Designing a minibinder for thiamine diphosphokinase

The target is thiamine diphosphokinase from Legionellales, possibly a single domain of it.

Target sequence: MQNFLIIANGPFLNKKIISEAMIGKKIIVLDGAADKLLDYNIYPDVIIGDFDSISQTTKKYWGITENNSKEFYFGKNGVLIIYLDDQNTTDLLKAIHYCDVENANSIDIICATGGREDHTEAMKAALQTQYNPKRKIITHTCYQSLRFAKNETIEIRGEAGDYCGVIGINLGKCSSVGLKYELNNHAISTSNCLLGKSAKIIVNGEALVILPPQLLAQRISVC

Starting binder sequence: MDEDDRMRDFMDELRRDNFRDYPDADDFFDSLSDEDIEKIREYIERGEKREAFEYLERRADRLGLNSRDAKEMLVRLVFRLGDFYRDRR

Backbone model:
Amino acid sequence: MQNFLIIANGPFLNKKIISEAMIGKKIIVLDGAADKLLDYNIYPDVIIGDFDSISQTTKKYWGITENNSKEFYFGKNGVLIIYLDDQNTTDLLKAIHYCDVENANSIDIICATGGREDHTEAMKAALQTQYNPKRKIITHTCYQSLRFAKNETIEIRGEAGDYCGVIGINLGKCSSVGLKYELNNHAISTSNCLLGKSAKIIVNGEALVILPPQLLAQRISVC
Amino acid sequence: MDEDDRMRDFMDELRRDNFRDYPDADDFFDSLSDEDIEKIREYIERGEKREAFEYLERRADRLGLNSRDAKEMLVRLVFRLGDFYRDRR
Repeated sequence: MQNFLIIANGPFLNKKIISEAMIGKKIIVLDGAADKLLDYNIYPDVIIGDFDSISQTTKKYWGITENNSKEFYFGKNGVLIIYLDDQNTTDLLKAIHYCDVENANSIDIICATGGREDHTEAMKAALQTQYNPKRKIITHTCYQSLRFAKNETIEIRGEAGDYCGVIGINLGKCSSVGLKYELNNHAISTSNCLLGKSAKIIVNGEALVILPPQLLAQRISVC
Repeated sequence: MDEDDRMRDFMDELRRDNFRDYPDADDFFDSLSDEDIEKIREYIERGEKREAFEYLERRADRLGLNSRDAKEMLVRLVFRLGDFYRDRR
């Protein structure tokens, strides 16, 4: 069982958040994010993309070929290069598939928000479409985290006063124990917060759950 | 040798626990000679994943195993072997 971090091609989070997220993980980097790797001292296990927009310096350093004739190959420094040749999928979905083929225990995603809105919404859609009760996908942003939940009770953890919320999907509703504004079959809750260190969220249907910071660095870093 | 036997045991575990959905895995793993195992182990211990993958790819080609699923299997094998030798304590 492996734990994975996917570094997407949005604005990079603070170095402390990235460093903490990387601990104990196999690292997958998407497309144009590869141009930032050396500045952030990131040595990934996998780079996935079509590579049309990354610099020649990056291609040379990692051994990414100019002629994209192979879908899979090892570049330099032990990195696996995956060229995306399927027009019906995205780099993020390809990365999640790779994790699942490797029997992922957990999948964390960073640097997937704060840029283009279509990338942010595609990430949220991936959390929904790639939902699997056997393993969890969590996206970390600058100050909070998020996951998808379906017909389950989840426990959220944090500190008293931490903001959290729920967004029901397809008529999904949520109830709660441990929030300042307790939920009783509510579709949407924003600006809610933990009363103590944890709460239970009972999801009836589908929901996006906005979590307190799941990484210490999210609490102390400035984006 | 004992180290080659350890690699075969680990590969048998992978084959049983992780690779049973690959229809060609048994034929491929059965095709690997003791010399093949020794060569793959040496590449992996040196951190030479590209060389290990290319060696495995040439062996798979001899069996006509060049599908996308076969290449995915070989990539997974190289990573799992790399982790096995890195995680030795």

All structures and binding outcomes here come from prediction, and none has been measured.

1. With I37V, the complex is predicted to be about as tightly bound as with the starting design, our first parent. The mutation trims one carbon from a side chain in the binder's third helix. Neither version settles into a reliable position on the target, so there are no contacts to compare. Ile37 stays.

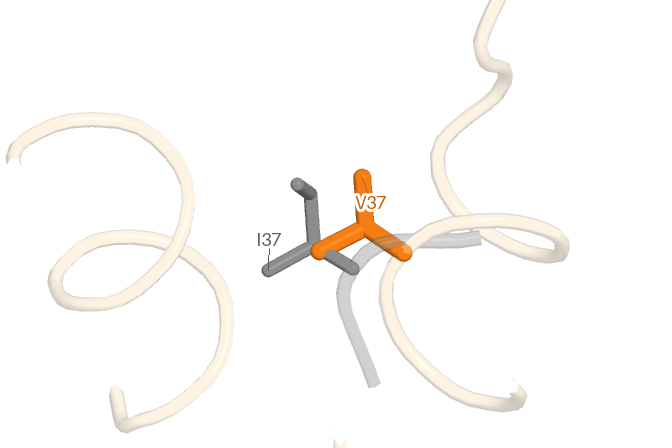
Close-up of I37V, with the old side chain gray and the new one orange; target residues, blue in these views, are too distant to appear here. Throughout, dashed lines are the polar contacts of just the one model drawn; only those that persist from model to model count as bonds in the text.

2. With R76H in place, the target is predicted to be engaged far better than by the parent. A defined binding pose now emerges. His76, in the binder's fifth helix, rests against Tyr98, Val101 and Glu102 of a target helix and hydrogen-bonds to Glu102. A compact ring that can both pack and bond probably suits this partly greasy, partly polar patch better than a long, flexible arginine. This variant becomes the parent.

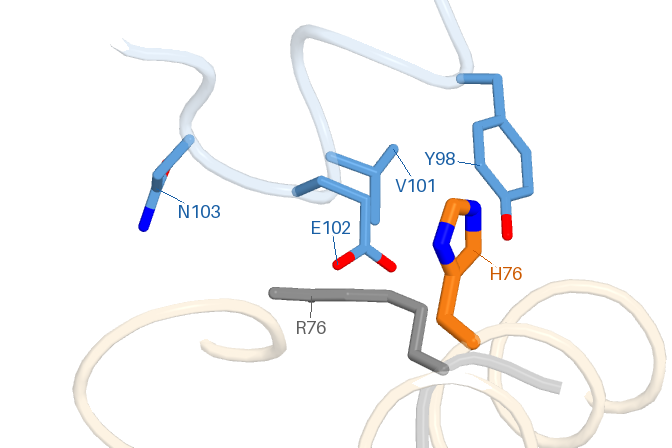
R76H with the target's Tyr98, Val101, Glu102 and Asn103.

3. Set against the parent, E57R+R68E does far worse in the prediction. The binder's Glu57, in the fourth helix, only grazes the target's Lys70, and Arg57 makes no lasting contact. In the fifth helix, Arg68 lies against the target's Glu71 and Phe72 and forms a salt bridge with Glu71, despite the target's positive Lys94 nearby. Glu68 replaces that attraction with repulsion, and the binder's Asp83 also loses a hydrogen bond to the target's Gln2. The reversal at 68 is the likelier culprit, but neither mutation is tested alone. Both are dropped.

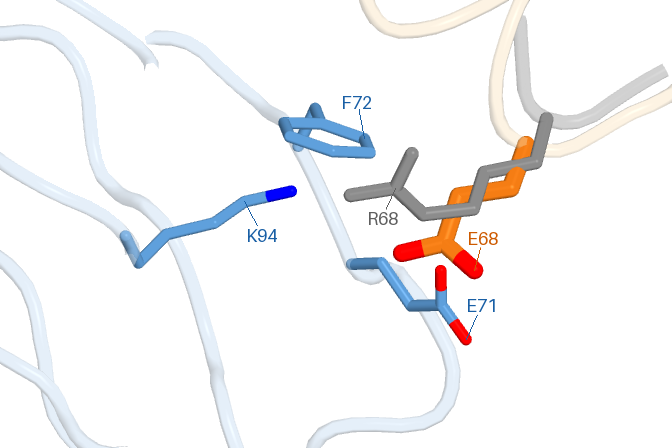
R68E with the target's Glu71, Phe72 and Lys94.

4. With K49N+H76N, the modelled complex seems far more loosely bound, and no dependable pose remains. In the parent, Lys49 of the fourth helix lies across the target's Phe74 and Gly78, while His76 holds the target helix. Asparagine can hydrogen-bond, but it offers neither lysine's long hydrocarbon stem nor histidine's ring. Lost packing at either site could be responsible, and the parent is kept.

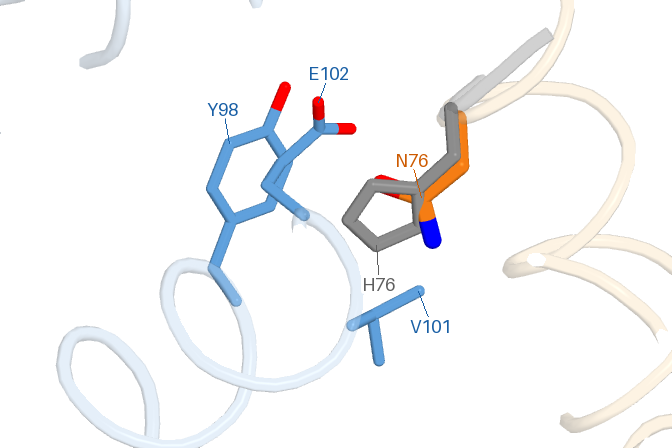
H76N laid onto the parent's pose, with the target's Tyr98, Val101 and Glu102.

5. With N18Q in place, the model engages the target about as well as the parent does. Asn18, in the binder's first helix, hydrogen-bonds to the backbone of the target's Val101. The longer Gln18 keeps that bond and adds one to Glu102. However, the binder's Asp17, Tyr22 and Asp83 lose contacts with the target's Asn103, Val101 and Gln2, respectively. Gains and losses may cancel, and Asn18 stays.

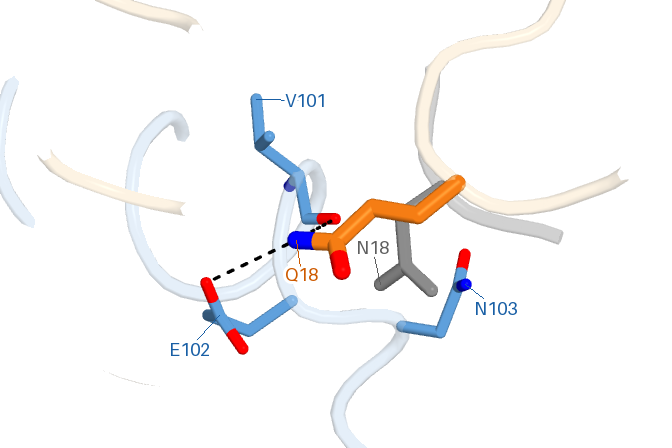
N18Q with the target's Val101, Glu102 and Asn103.

6. R50Q outperforms the parent in predicted binding. Arg50, in the binder's fourth helix, leans on the target's Phe74, whereas Gln50 leans on Tyr73 and hydrogen-bonds to the Phe74 backbone. The binder's Lys71 also gains contact with the target's Phe72, although the bond from Asp83 to the target's Gln2 goes. A shorter, neutral amide seems well suited to the exposed backbone of this strand. This variant is the new parent.

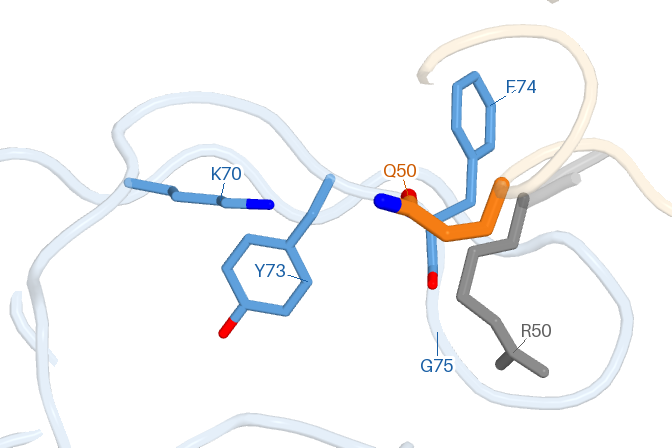
R50Q with the target's Lys70, Tyr73, Phe74 and Gly75.

7. With Y22L, the complex is predicted to be much more loosely bound. Tyr22, in a binder loop, rests on the target's Val101. Leu22 makes no stable contact, and the binder's Phe79 also comes away from the target's Tyr98. Since variant 5 loses the Val101 contact at little cost, the tyrosine ring may also support the surrounding structure. Tyr22 is retained.

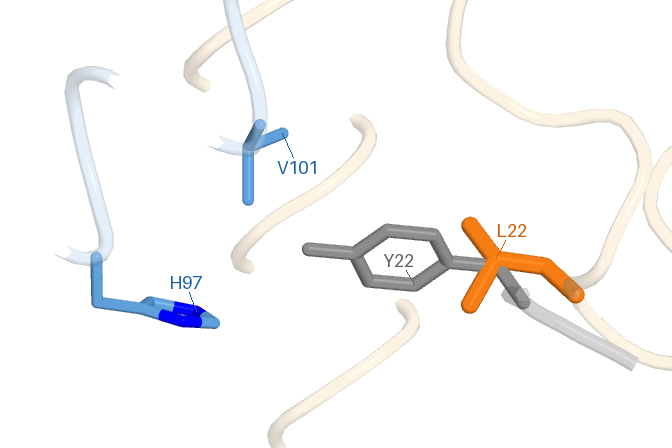
Y22L with the target's His97 and Val101.

8. With N18Y in place, predicted engagement is worse than the parent's. Tyr18 lies against the target's Glu102 and Asn103 but gives up the hydrogen bond to the Val101 backbone, and the binder's Val75 slips off the target's Phe74. Both asparagine and glutamine make that backbone bond, which suggests that an amide is worth more here than bulk. The parent stands.

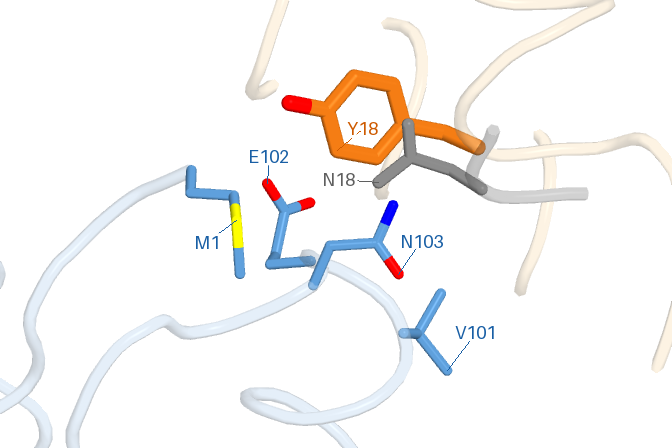
N18Y with the target's Met1, Val101, Glu102 and Asn103.

9. V78L+F79Y falls far below the parent in the prediction. Both positions are in the binder's fifth helix, and Leu78 touches the target's Phe74 just as Val78 does. Phe79 contacts the target's Phe4, Lys26, Asp45, Tyr98 and Glu102, while Tyr79 keeps only Tyr98 and shifts toward Phe74 and Leu80. The binder's Asn18, Arg68 and Arg80 gain hydrogen bonds, but Asp17 loses one, and Lys49 and Val75 lose packing. Enlarging two neighbors may unseat the helix, though we cannot apportion the blame. Neither mutation is kept.

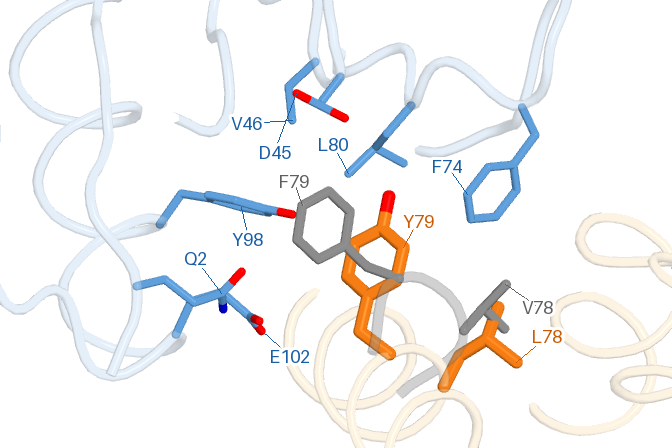
V78L+F79Y with the target's Gln2, Asp45, Val46, Phe74, Leu80, Tyr98 and Glu102.

10. With F53E, the computed complex seems far more loosely bound and no longer has a trustworthy pose. Phe53, in the binder's fourth helix, sits against the target's Phe72 and Phe74. Glutamate removes the ring and presents a charge to these aromatic side chains, probably dismantling a central hydrophobic contact. Phe53 stays.

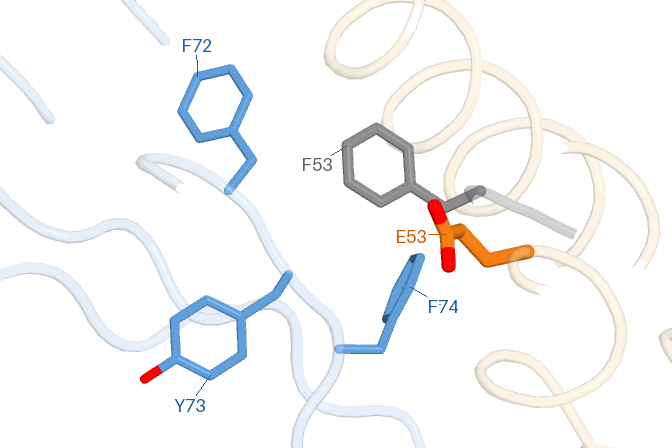
F53E with the target's Phe72, Tyr73 and Phe74.

11. With R86K in place, the target is predicted to be held about as well as by the parent. Arg86, late in the binder's fifth helix, is near the target's Lys26, and Lys86 leaves the same pairing of positive charges. The swap presumably does nothing to ease repulsion, and it is not adopted.

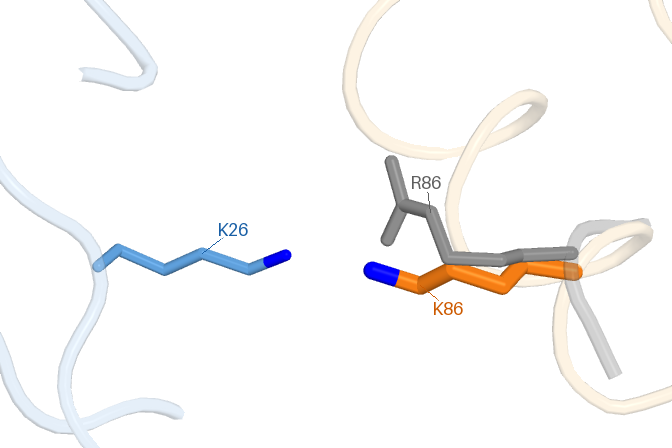
R86K with the target's Lys26.

12. Compared with the parent, D83K is expected to bind far worse. Asp83, in the binder's fifth helix, forms a salt bridge with the target's Lys26. Lys83 still touches that residue but now brings a like charge to it, with the binder's Arg86 already close by. Turning attraction into repulsion is the probable cause, and Asp83 is retained.

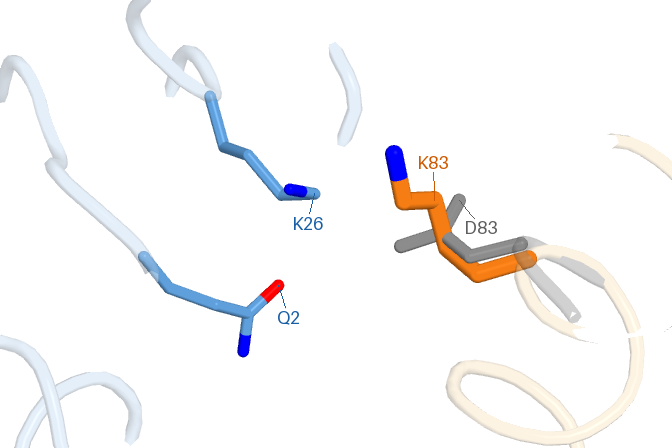
D83K with the target's Gln2 and Lys26.

13. With E38A+F79M, the complex is predicted to be more tightly bound. Position 38, in the binder's third helix, has no persistent target contact with either residue. Met79 keeps phenylalanine's contact with the target's Asp45 and trades the others for Phe74 and Leu80, while the binder's Gln50 loses its packing on the target's Tyr73. Flexible methionine may mold itself to this hydrophobic patch. Tyr79 reaches it too in variant 9, however, so contact alone is not enough, and an indirect effect of Ala38 cannot be excluded. Both mutations pass into the new parent.

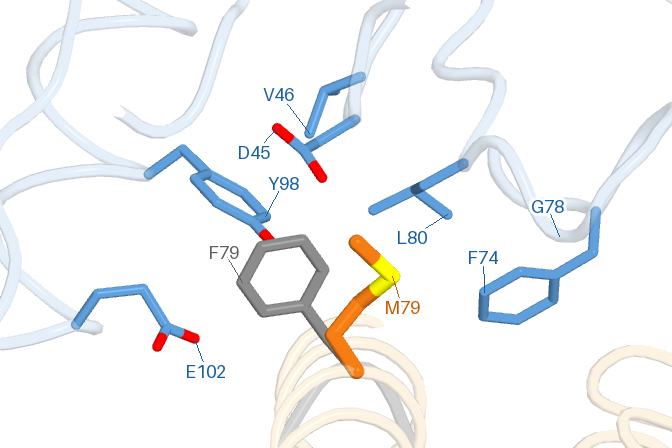
F79M with the target's Asp45, Val46, Phe74, Gly78, Leu80, Tyr98 and Glu102.

14. With K49R in place, modelled engagement is about equal to the parent's. Like lysine, the binder's Arg49 stretches over the target's Phe74 and Gly78, and it adds a hydrogen bond to the Gly78 backbone. The bond brings no clear gain, perhaps because the packing that both long side chains supply matters more. Lys49 stays.

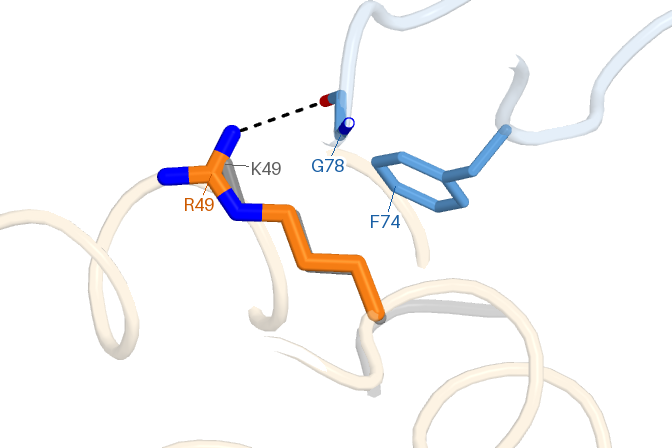
K49R with the target's Phe74 and Gly78.

15. L32I roughly matches the parent in predicted binding. Position 32 lies in a binder loop, where neither residue has a sustained contact with the target. Exchanging similar hydrophobic side chains there appears harmless, and the parent is unchanged.

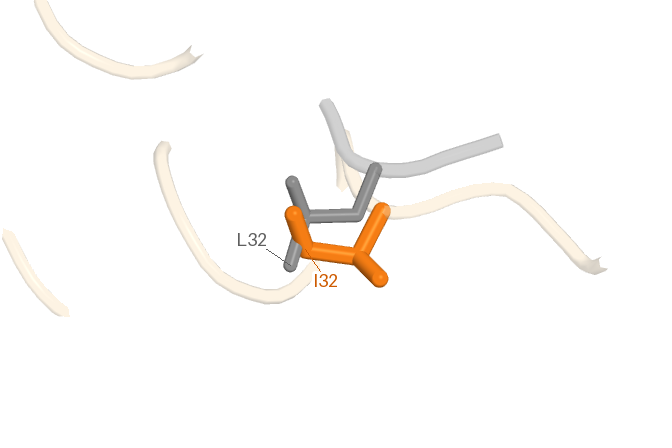
L32I, with no target residue near enough to be drawn.

16. With D17F+V75A, the predicted complex seems about as tightly bound as before. Position 17, in the binder's first helix, bonds to the target's Asn103 through its own backbone, so phenylalanine preserves the interaction. In the fifth helix, Val75 touches the target's Phe72, Phe74 and Leu80, and the smaller Ala75 loses only Phe74. Each mutation may be tolerated, or their effects may offset each other. Neither is carried forward.

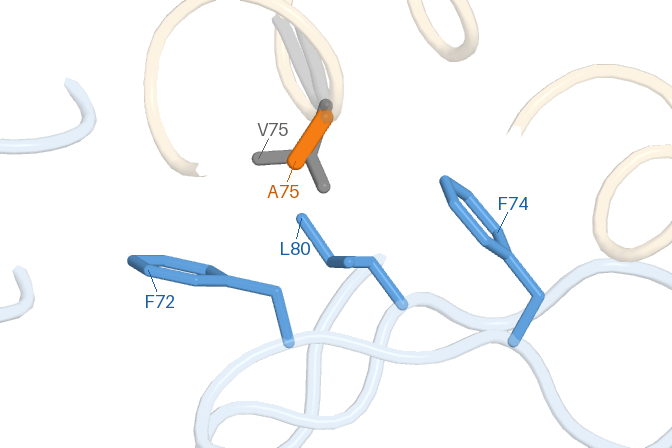
V75A with the target's Phe72, Phe74 and Leu80.

The best design is variant 13, which carries E38A+R50Q+R76H+F79M. It has a confidently modelled interface and is predicted to bind far better than the starting design.

Final binder sequence: MDEDDRMRDFMDELRRDNFRDYPDADDFFDSLSDEDIAKIREYIERGEKQEAFEYLERRADRLGLNSRDAKEMLVHLVMRLGDFYRDRR

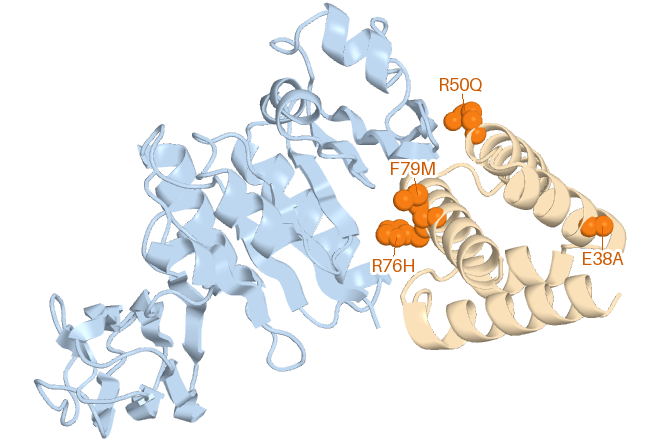
The whole final complex, with the target pale blue, the binder pale orange and the side chains that differ from the start as orange spheres.

The predictions favor a binder that covers two areas of the target. One is the strand surface around Phe72, Phe74 and Leu80. Here the binder benefits from an aromatic ring at 53 and a glutamine at 50 that bonds to the target backbone. A long lysine or arginine at 49 and hydrophobic residues at 75, 78 and 79 complete the cover, with methionine at 79 favored only as tested alongside Ala38.

The other area is the target helix bearing Tyr98, Val101 and Glu102. It favors histidine at binder position 76, the one mutation that first produces a defined pose, together with tyrosine at 22 and an amide at 18. The binder's Glu72 and Arg80, never varied, add polar contacts to the target's His97 and Glu102.

Around these areas, the predictions favor complementary charges: Asp83 of the binder opposite the target's Lys26 and, less certainly, Arg68 opposite the target's Glu71. They argue against reversing those charges, putting an acid at 53, replacing the ring at 22 with leucine, placing tyrosine at 18, shortening 49 and 76 together, or enlarging 78 and 79 together.